A methionine at the end of a helix marks this site on a Pseudomonas DNA-binding protein with an HTH domain. Nearby, a short target strand pairs with CDR3 of the starting nanobody. All structures and binding effects here are inferred by computation, not observed.

Target: MRALQPKPTPSLPPVVQPSGDGAPHIRLTRKELEVMRWAMLGKSSWEIARILDCTESAVNYHFANIRVKFNVSSRWVALRQAAQMGLVKP

Starting nanobody: DVQLVESGGGLVQAGGSLRVSCAASGRTLDKYRVGWFRQAPGKEREFVAAIIWADGSTYYADSVKGRFTISRDSAKNTVYLQMNSLKPEDTAVYYCAAYRFIDDEETNEIIIENYWGQGTQVTVSS

Modelled complex:
Amino acid sequence: MRALQPKPTPSLPPVVQPSGDGAPHIRLTRKELEVMRWAMLGKSSWEIARILDCTESAVNYHFANIRVKFNVSSRWVALRQAAQMGLVKP
Amino acid sequence: DVQLVESGGGLVQAGGSLRVSCAASGRTLDKYRVGWFRQAPGKEREFVAAIIWADGSTYYADSVKGRFTISRDSAKNTVYLQMNSLKPEDTAVYYCAAYRFIDDEETNEIIIENYWGQGTQVTVSS
């Protein structure tokens, strides 16, 4: 296996063109919304896992999906953007 | 669906003003929030301002409050961002977005329906 030699990532955000049909761009599961809402209240992944009766790994998995869906590098950036957009209450 | 075309970007001196516009077409905006995000080189996209089309309520990021004003012209389906007291830190590509939240009861998911413009460059020189 060759070592990866990534090119520098462009500094500009991806410009997502809607399809001709205007299809939805981000789909969030109920669990993803739940973990976001608890995180907005200051709960850690461990605390959220206890609240939702699941593993901390499952909570972290949901945040990983959220980061990909929002195309951001951290859950904090995703949460702030979601709050500013009105998806979740601060 | 919704198509968004930004205009009005350019080069401006620090302390100056600039107005960017976003013309929407394709469908009515009554169910949408319309606003602006920006992205500077090497940084992640950030929220700037939005207006809830139905009632005209406006929202601003803390970094722009008091300097930027978002407004709409309902007859033209157009959103404006008046940017005053510009700083070099405001340099970015400014993207217009129209978005709404849809409950998909068949899949038990929330859909964020997003439409984005191509962006307009705003450059604030020292």

Numbering is sequential along each chain, and residues belong to the nanobody unless marked as the target's. Each trial modifies the incumbent, the best design so far.

Problem. In CDR3, Asp104 and Glu109 form salt bridges with target Arg27, which Thr107 grazes. What follows from Asp104 to Glu, Thr107 to Tyr and Glu109 to Ile?

Solution. The modelled interaction gets weaker. Ile109 still touches target Leu28, but both bridges vanish, and a new one from Asp103 to target Arg30 apparently cannot compensate.

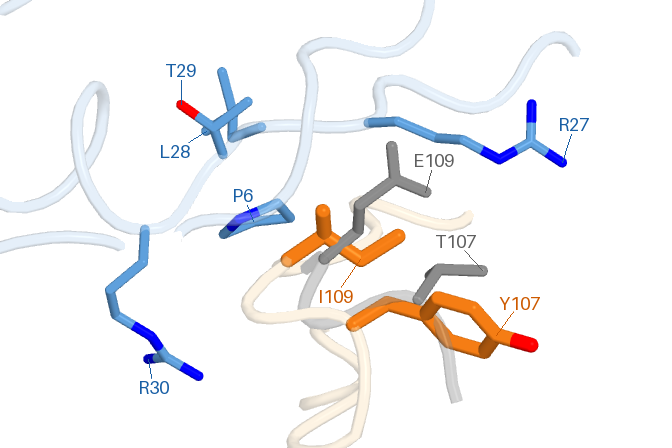
Glu109 to Ile and Thr107 to Tyr near target Arg27 and Leu28, with old side chains gray, new ones orange and target residues blue. Here and below, any dashes link polar atoms that lie close in one sampled model; a bond that most other predictions lack is treated as absent in the text.

Problem. Arg33 in CDR1 hydrogen-bonds to the backbone of target Met85, while Tyr115 in CDR3 brushes target His25. How do Arg33 to Pro and Tyr115 to Ser fare?

Solution. They are predicted to be strongly deleterious. The nanobody shifts, and framework Phe37 leaves target Met85. Proline's inability to donate a hydrogen bond may contribute.

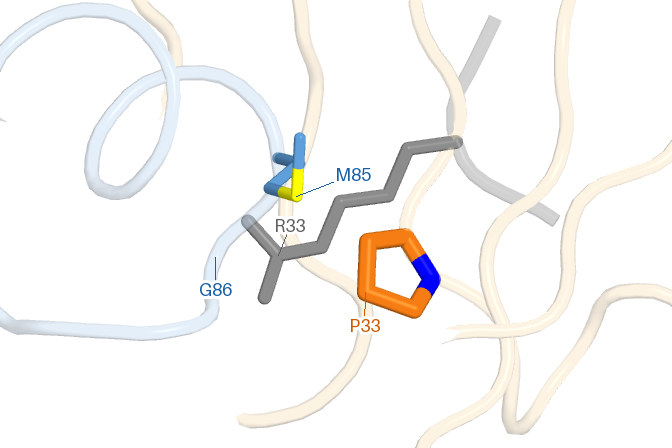
Arg33 to Pro beside target Met85 and Gly86.

Problem. Tyr99 in CDR3 rests against target Met85 and hydrogen-bonds to its backbone. What about Tyr99 to Gly, with Tyr115 to Arg beside target His25?

Solution. The modelled interaction gets much weaker. Gly99 makes no lasting contact and the pose moves, probably because the ring covering the methionine is gone.

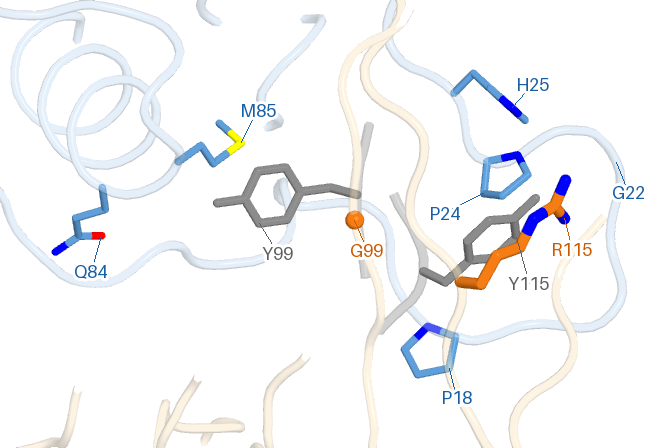
Tyr99 to Gly and Tyr115 to Arg, with target Met85 and His25.

Problem. Phe101 in CDR3 joins Tyr99 on target Met85 and also covers target Gly86 and Leu87. What do Tyr99 to Arg and Phe101 to Asp do?

Solution. The pair is predicted to be severely damaging. No reliable pose emerges, plausibly because charges are costly to bury against this nonpolar patch.

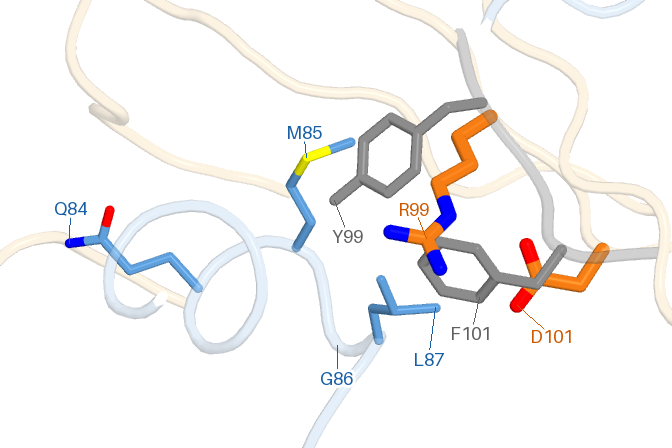
Tyr99 to Arg and Phe101 to Asp, overlaid on the earlier pose near target Met85 and Leu87.

Problem. Phe101 covers that patch, while Asn114 in CDR3 has a backbone hydrogen bond with target His25. What comes of Phe101 to Ile and Asn114 to Tyr?

Solution. A much weaker modelled interaction results. Tyr114 lies along target Pro24 to Ile26, but in the shifted pose Ile101 and Phe37 both miss target Met85, likely a poor exchange.

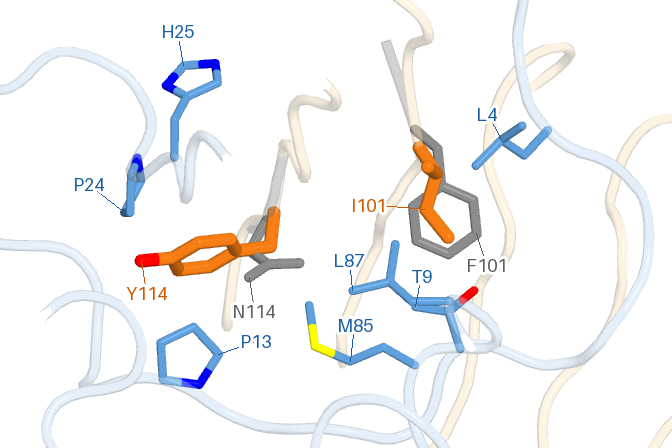
Phe101 to Ile and Asn114 to Tyr, with target Pro24, His25 and Met85.

Problem. Ile110 in CDR3 pairs backbones with target Leu28 and touches target Leu33. What if Ile110 to Lys accompanies Asp104 to Phe and Asn114 to Arg, altering partners of target Arg27 and His25?

Solution. The combination is predicted to be deleterious. Lys110 keeps both contacts and Arg114 reaches target Met85, but the pose shifts. Losing the Asp104 salt bridge may be part of the cost.

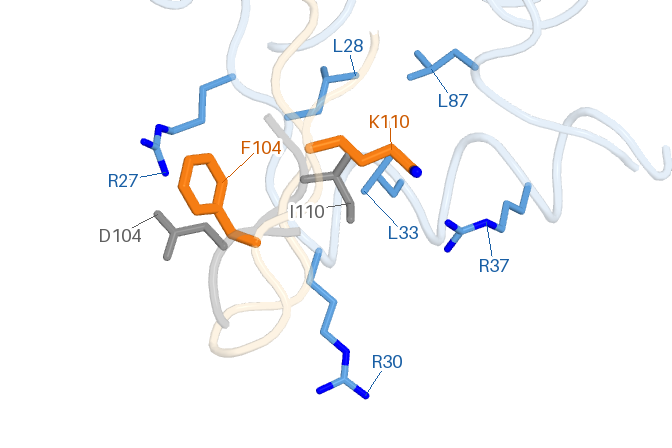
Ile110 to Lys and Asp104 to Phe near target Arg27, Leu28 and Leu33.

Problem. Ile111 leans on target Arg27, and Asn114 bonds to target His25. How do Ile111 to Trp and Asn114 to His compare?

Solution. The modelled interaction becomes far weaker. Trp111 adds target His25 and His114 meets target Pro24, yet Asp104 loses its bridge. The added bulk may displace the loop.

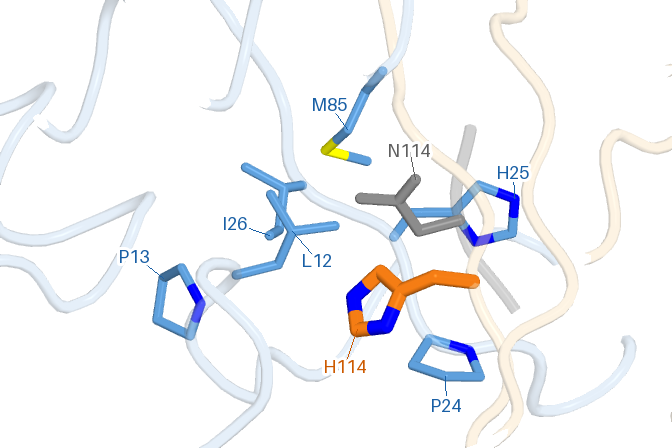
Asn114 to His near target Pro24, His25 and Ile26.

Problem. Phe101 and Ile110 contact target Leu87 and Leu33, respectively. What happens with Phe101 to Tyr and Ile110 to Ala?

Solution. These substitutions are predicted to be highly damaging, leaving no dependable pose. A buried hydroxyl, lost packing or both could be responsible.

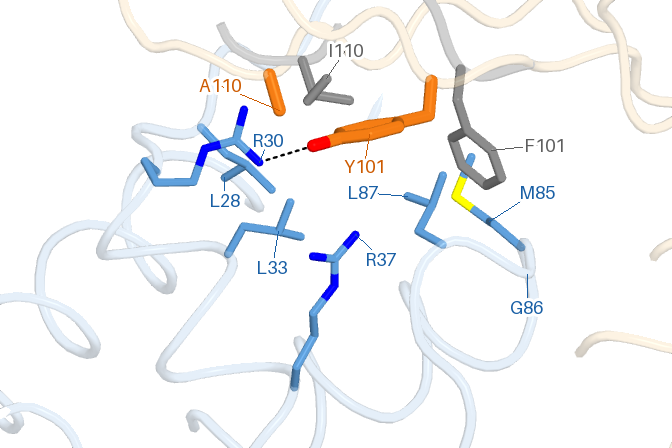
Phe101 to Tyr and Ile110 to Ala, with target Leu33, Met85 and Leu87.

Problem. Ile112 pairs backbones with target Ile26 and nestles among target Ile26, Leu28 and Phe70. What does Ile112 to Leu do alongside Ile110 to Lys, next to target Leu33?

Solution. The modelled interaction weakens. Both backbone bonds survive a shift in pose, but Leu112 trades target Leu28 and Phe70 for Met85, suggesting that side-chain shape matters here.

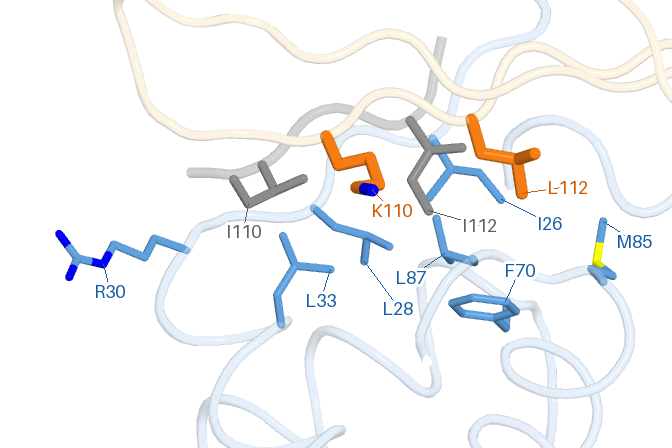
Ile112 to Leu and Ile110 to Lys among target Ile26, Leu33 and Phe70.

Problem. Tyr99, Asp104 and Ile112 engage target Met85, Arg27 and Ile26, respectively. What about Tyr99 to Phe, Asp104 to Trp and Ile112 to Leu?

Solution. Together they are predicted to be strongly deleterious, and the nanobody cannot be placed with confidence. Removing both a hydrogen-bond donor and a charge is a possible cause.

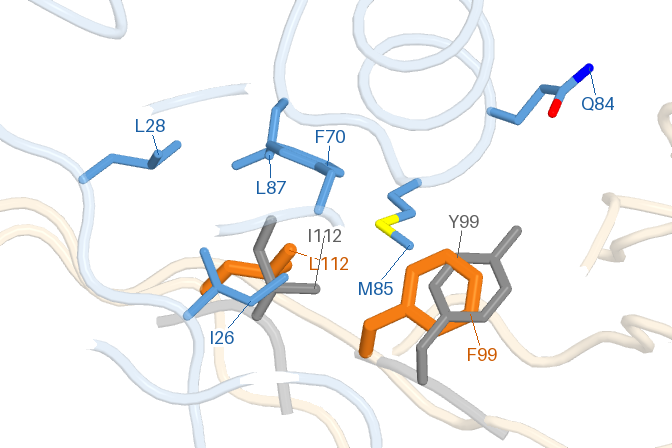
Tyr99 to Phe and Ile112 to Leu, with target Ile26, Phe70 and Met85.

Problem. Ile110 and Ile112 line the target strand, and Tyr115 skims target His25. Where do Ile110 to Gly, Ile112 to Leu and Tyr115 to Asn lead?

Solution. The modelled interaction gets far weaker, with no trustworthy pose. Glycine's flexibility may loosen the extended backbone that strand pairing requires.

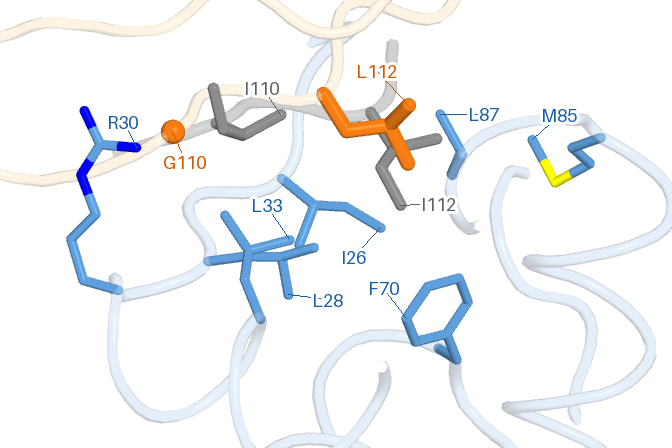
Ile110 to Gly and Ile112 to Leu along target Ile26 and Leu28.

Problem. Ala54 in CDR2 has no lasting target contact, whereas Tyr99 holds target Met85. What follows from Ala54 to Ser and Tyr99 to Trp?

Solution. The pair is predicted to be beneficial, and both enter the incumbent. Trp99 keeps the packing and hydrogen bond, Ser54 stays unengaged, and Tyr59 gains a bond to the target backbone. Tryptophan, a broader ring that still has a donor, is the likelier contributor, though it is not tested alone.

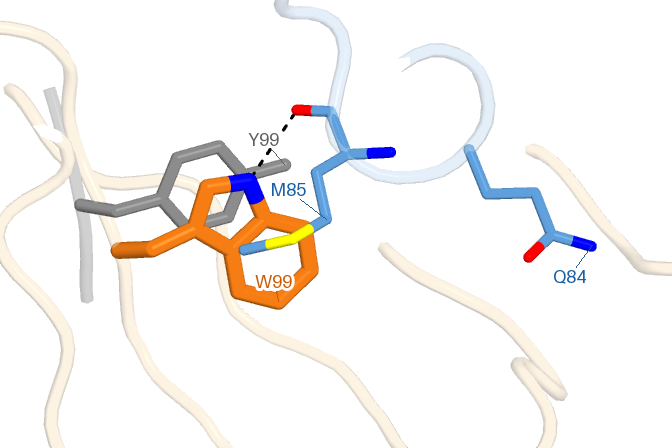
Tyr99 to Trp beside target Gln84 and Met85.

Problem. Tyr59 in CDR2 now bonds to the backbone of target Gln84, and Thr107 grazes target Arg27. What do Tyr59 to Arg and Thr107 to Val bring?

Solution. They are predicted to be neutral, so the incumbent stays. Arg59 lies against target Gln84 and bonds to the backbone of target Ala83, apparently an even trade.

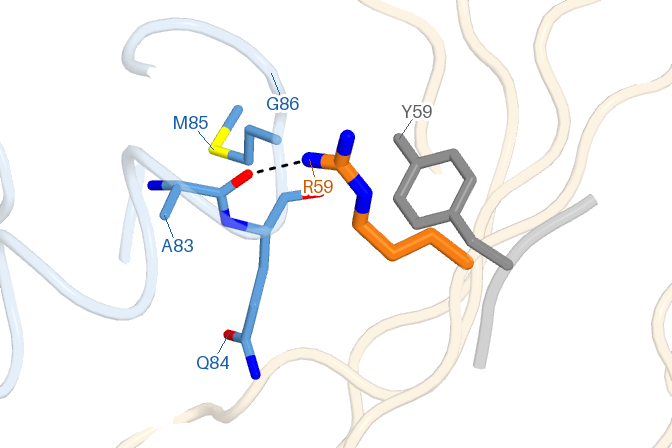
Tyr59 to Arg near target Ala83 and Gln84.

Problem. Arg33 now only brushes target Met85, Asp104 bridges to target Arg27, and Ile110 pairs with target Leu28. How do Arg33 to Tyr, Asp104 to Asn and Ile110 to Leu fare?

Solution. The set is predicted to be very damaging. Leu110 touches target Leu33 and Leu87, but the pose moves. Uncharged Asn104 cannot keep the salt bridge, which probably contributes.

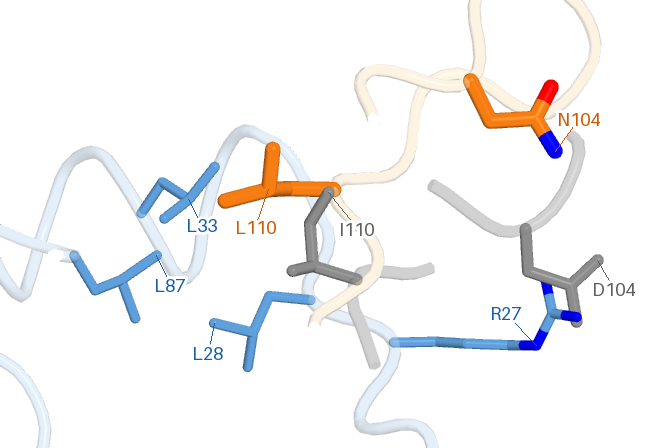
Asp104 to Asn and Ile110 to Leu near target Arg27 and Leu33.

Problem. In CDR3, Asn108 rests on target Arg30, and Asn114 now pairs backbones with target Pro24. What comes of Asn108 to Asp and Asn114 to Ser?

Solution. The modelled interaction gets stronger, and both substitutions carry forward. Asp108 adds a salt bridge and a backbone bond with target Arg30, while Ser114 bonds to target His25. Charge pairing is a plausible reason, though the smaller serine may also help.

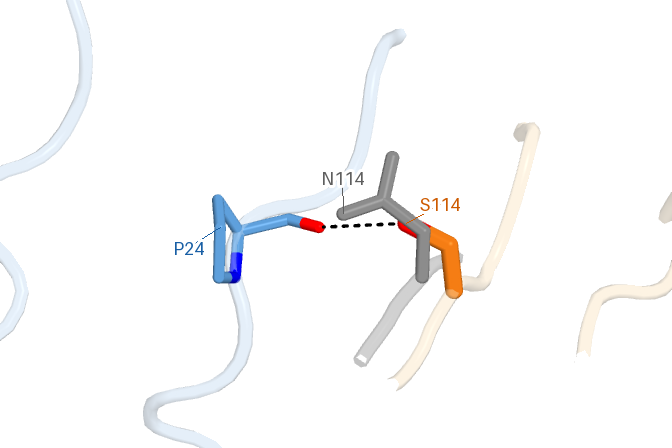
Asn114 to Ser beside target Pro24.

Problem. Tyr59 bonds to target Gln84, Asp103 has no steady target partner, and Ile110 pairs with target Leu28. What about Tyr59 to Arg, Asp103 to Tyr and Ile110 to Thr?

Solution. The trio is predicted to be advantageous and joins the incumbent. In a shifted pose, Arg59 engages target Ala83 and Gln84, Tyr103 stays free, and Thr110 keeps its pairing while touching target Leu33. Threonine, beta-branched like isoleucine, may suit a strand, but the contacts do not reveal which substitution helps.

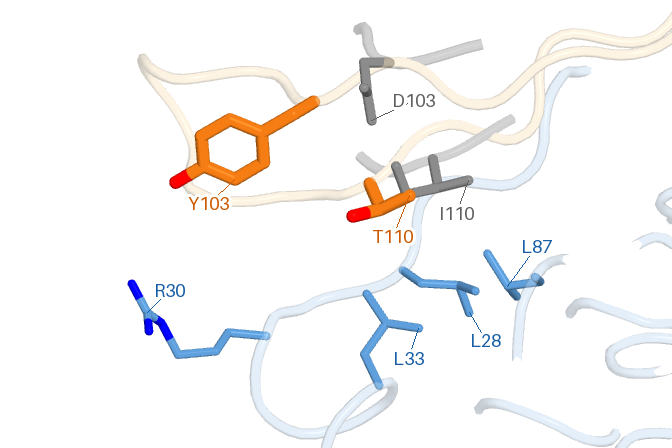
Ile110 to Thr and Asp103 to Tyr, with target Leu28, Arg30 and Leu33.

This incumbent is the best design overall, with a modelled interaction far stronger than at the start. It carries Ser54, Arg59, Trp99, Tyr103, Asp108, Thr110 and Ser114.

Final nanobody: DVQLVESGGGLVQAGGSLRVSCAASGRTLDKYRVGWFRQAPGKEREFVAAIIWSDGSTRYADSVKGRFTISRDSAKNTVYLQMNSLKPEDTAVYYCAAWRFIYDEETDETIIESYWGQGTQVTVSS

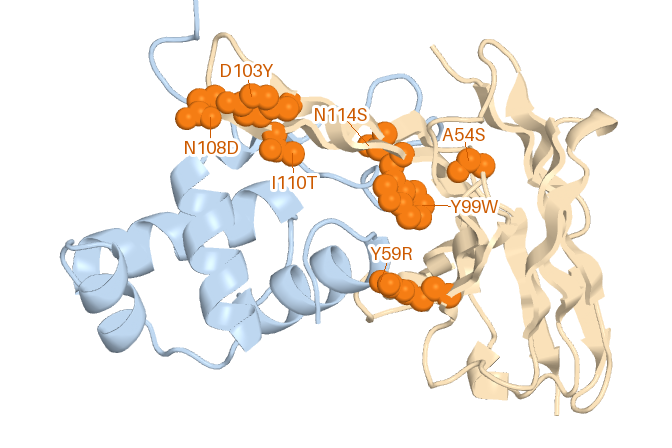
The final complex, with the target pale blue, the nanobody pale orange and substituted side chains as orange spheres.

What, then, does this target want? Substitutions always come in groups here, so each preference is an inference. Around target Met85, the predictions favor an aromatic hydrogen-bond donor at 99, especially Trp, supported by Phe101, Phe37 and Arg33. Along the target strand, they favor beta-branched residues: Thr or Ile at 110, and Ile at 111 and 112. The target's arginines call for acids, with Asp104 and Glu109 facing target Arg27 and Asp108 facing target Arg30, while position 114 suits a small polar residue.

The predictions disfavor removing those acids, putting charges at 99 and 101, stripping 99 or 110 of its side chain, or adding bulk at 114, even when new contacts appear in exchange.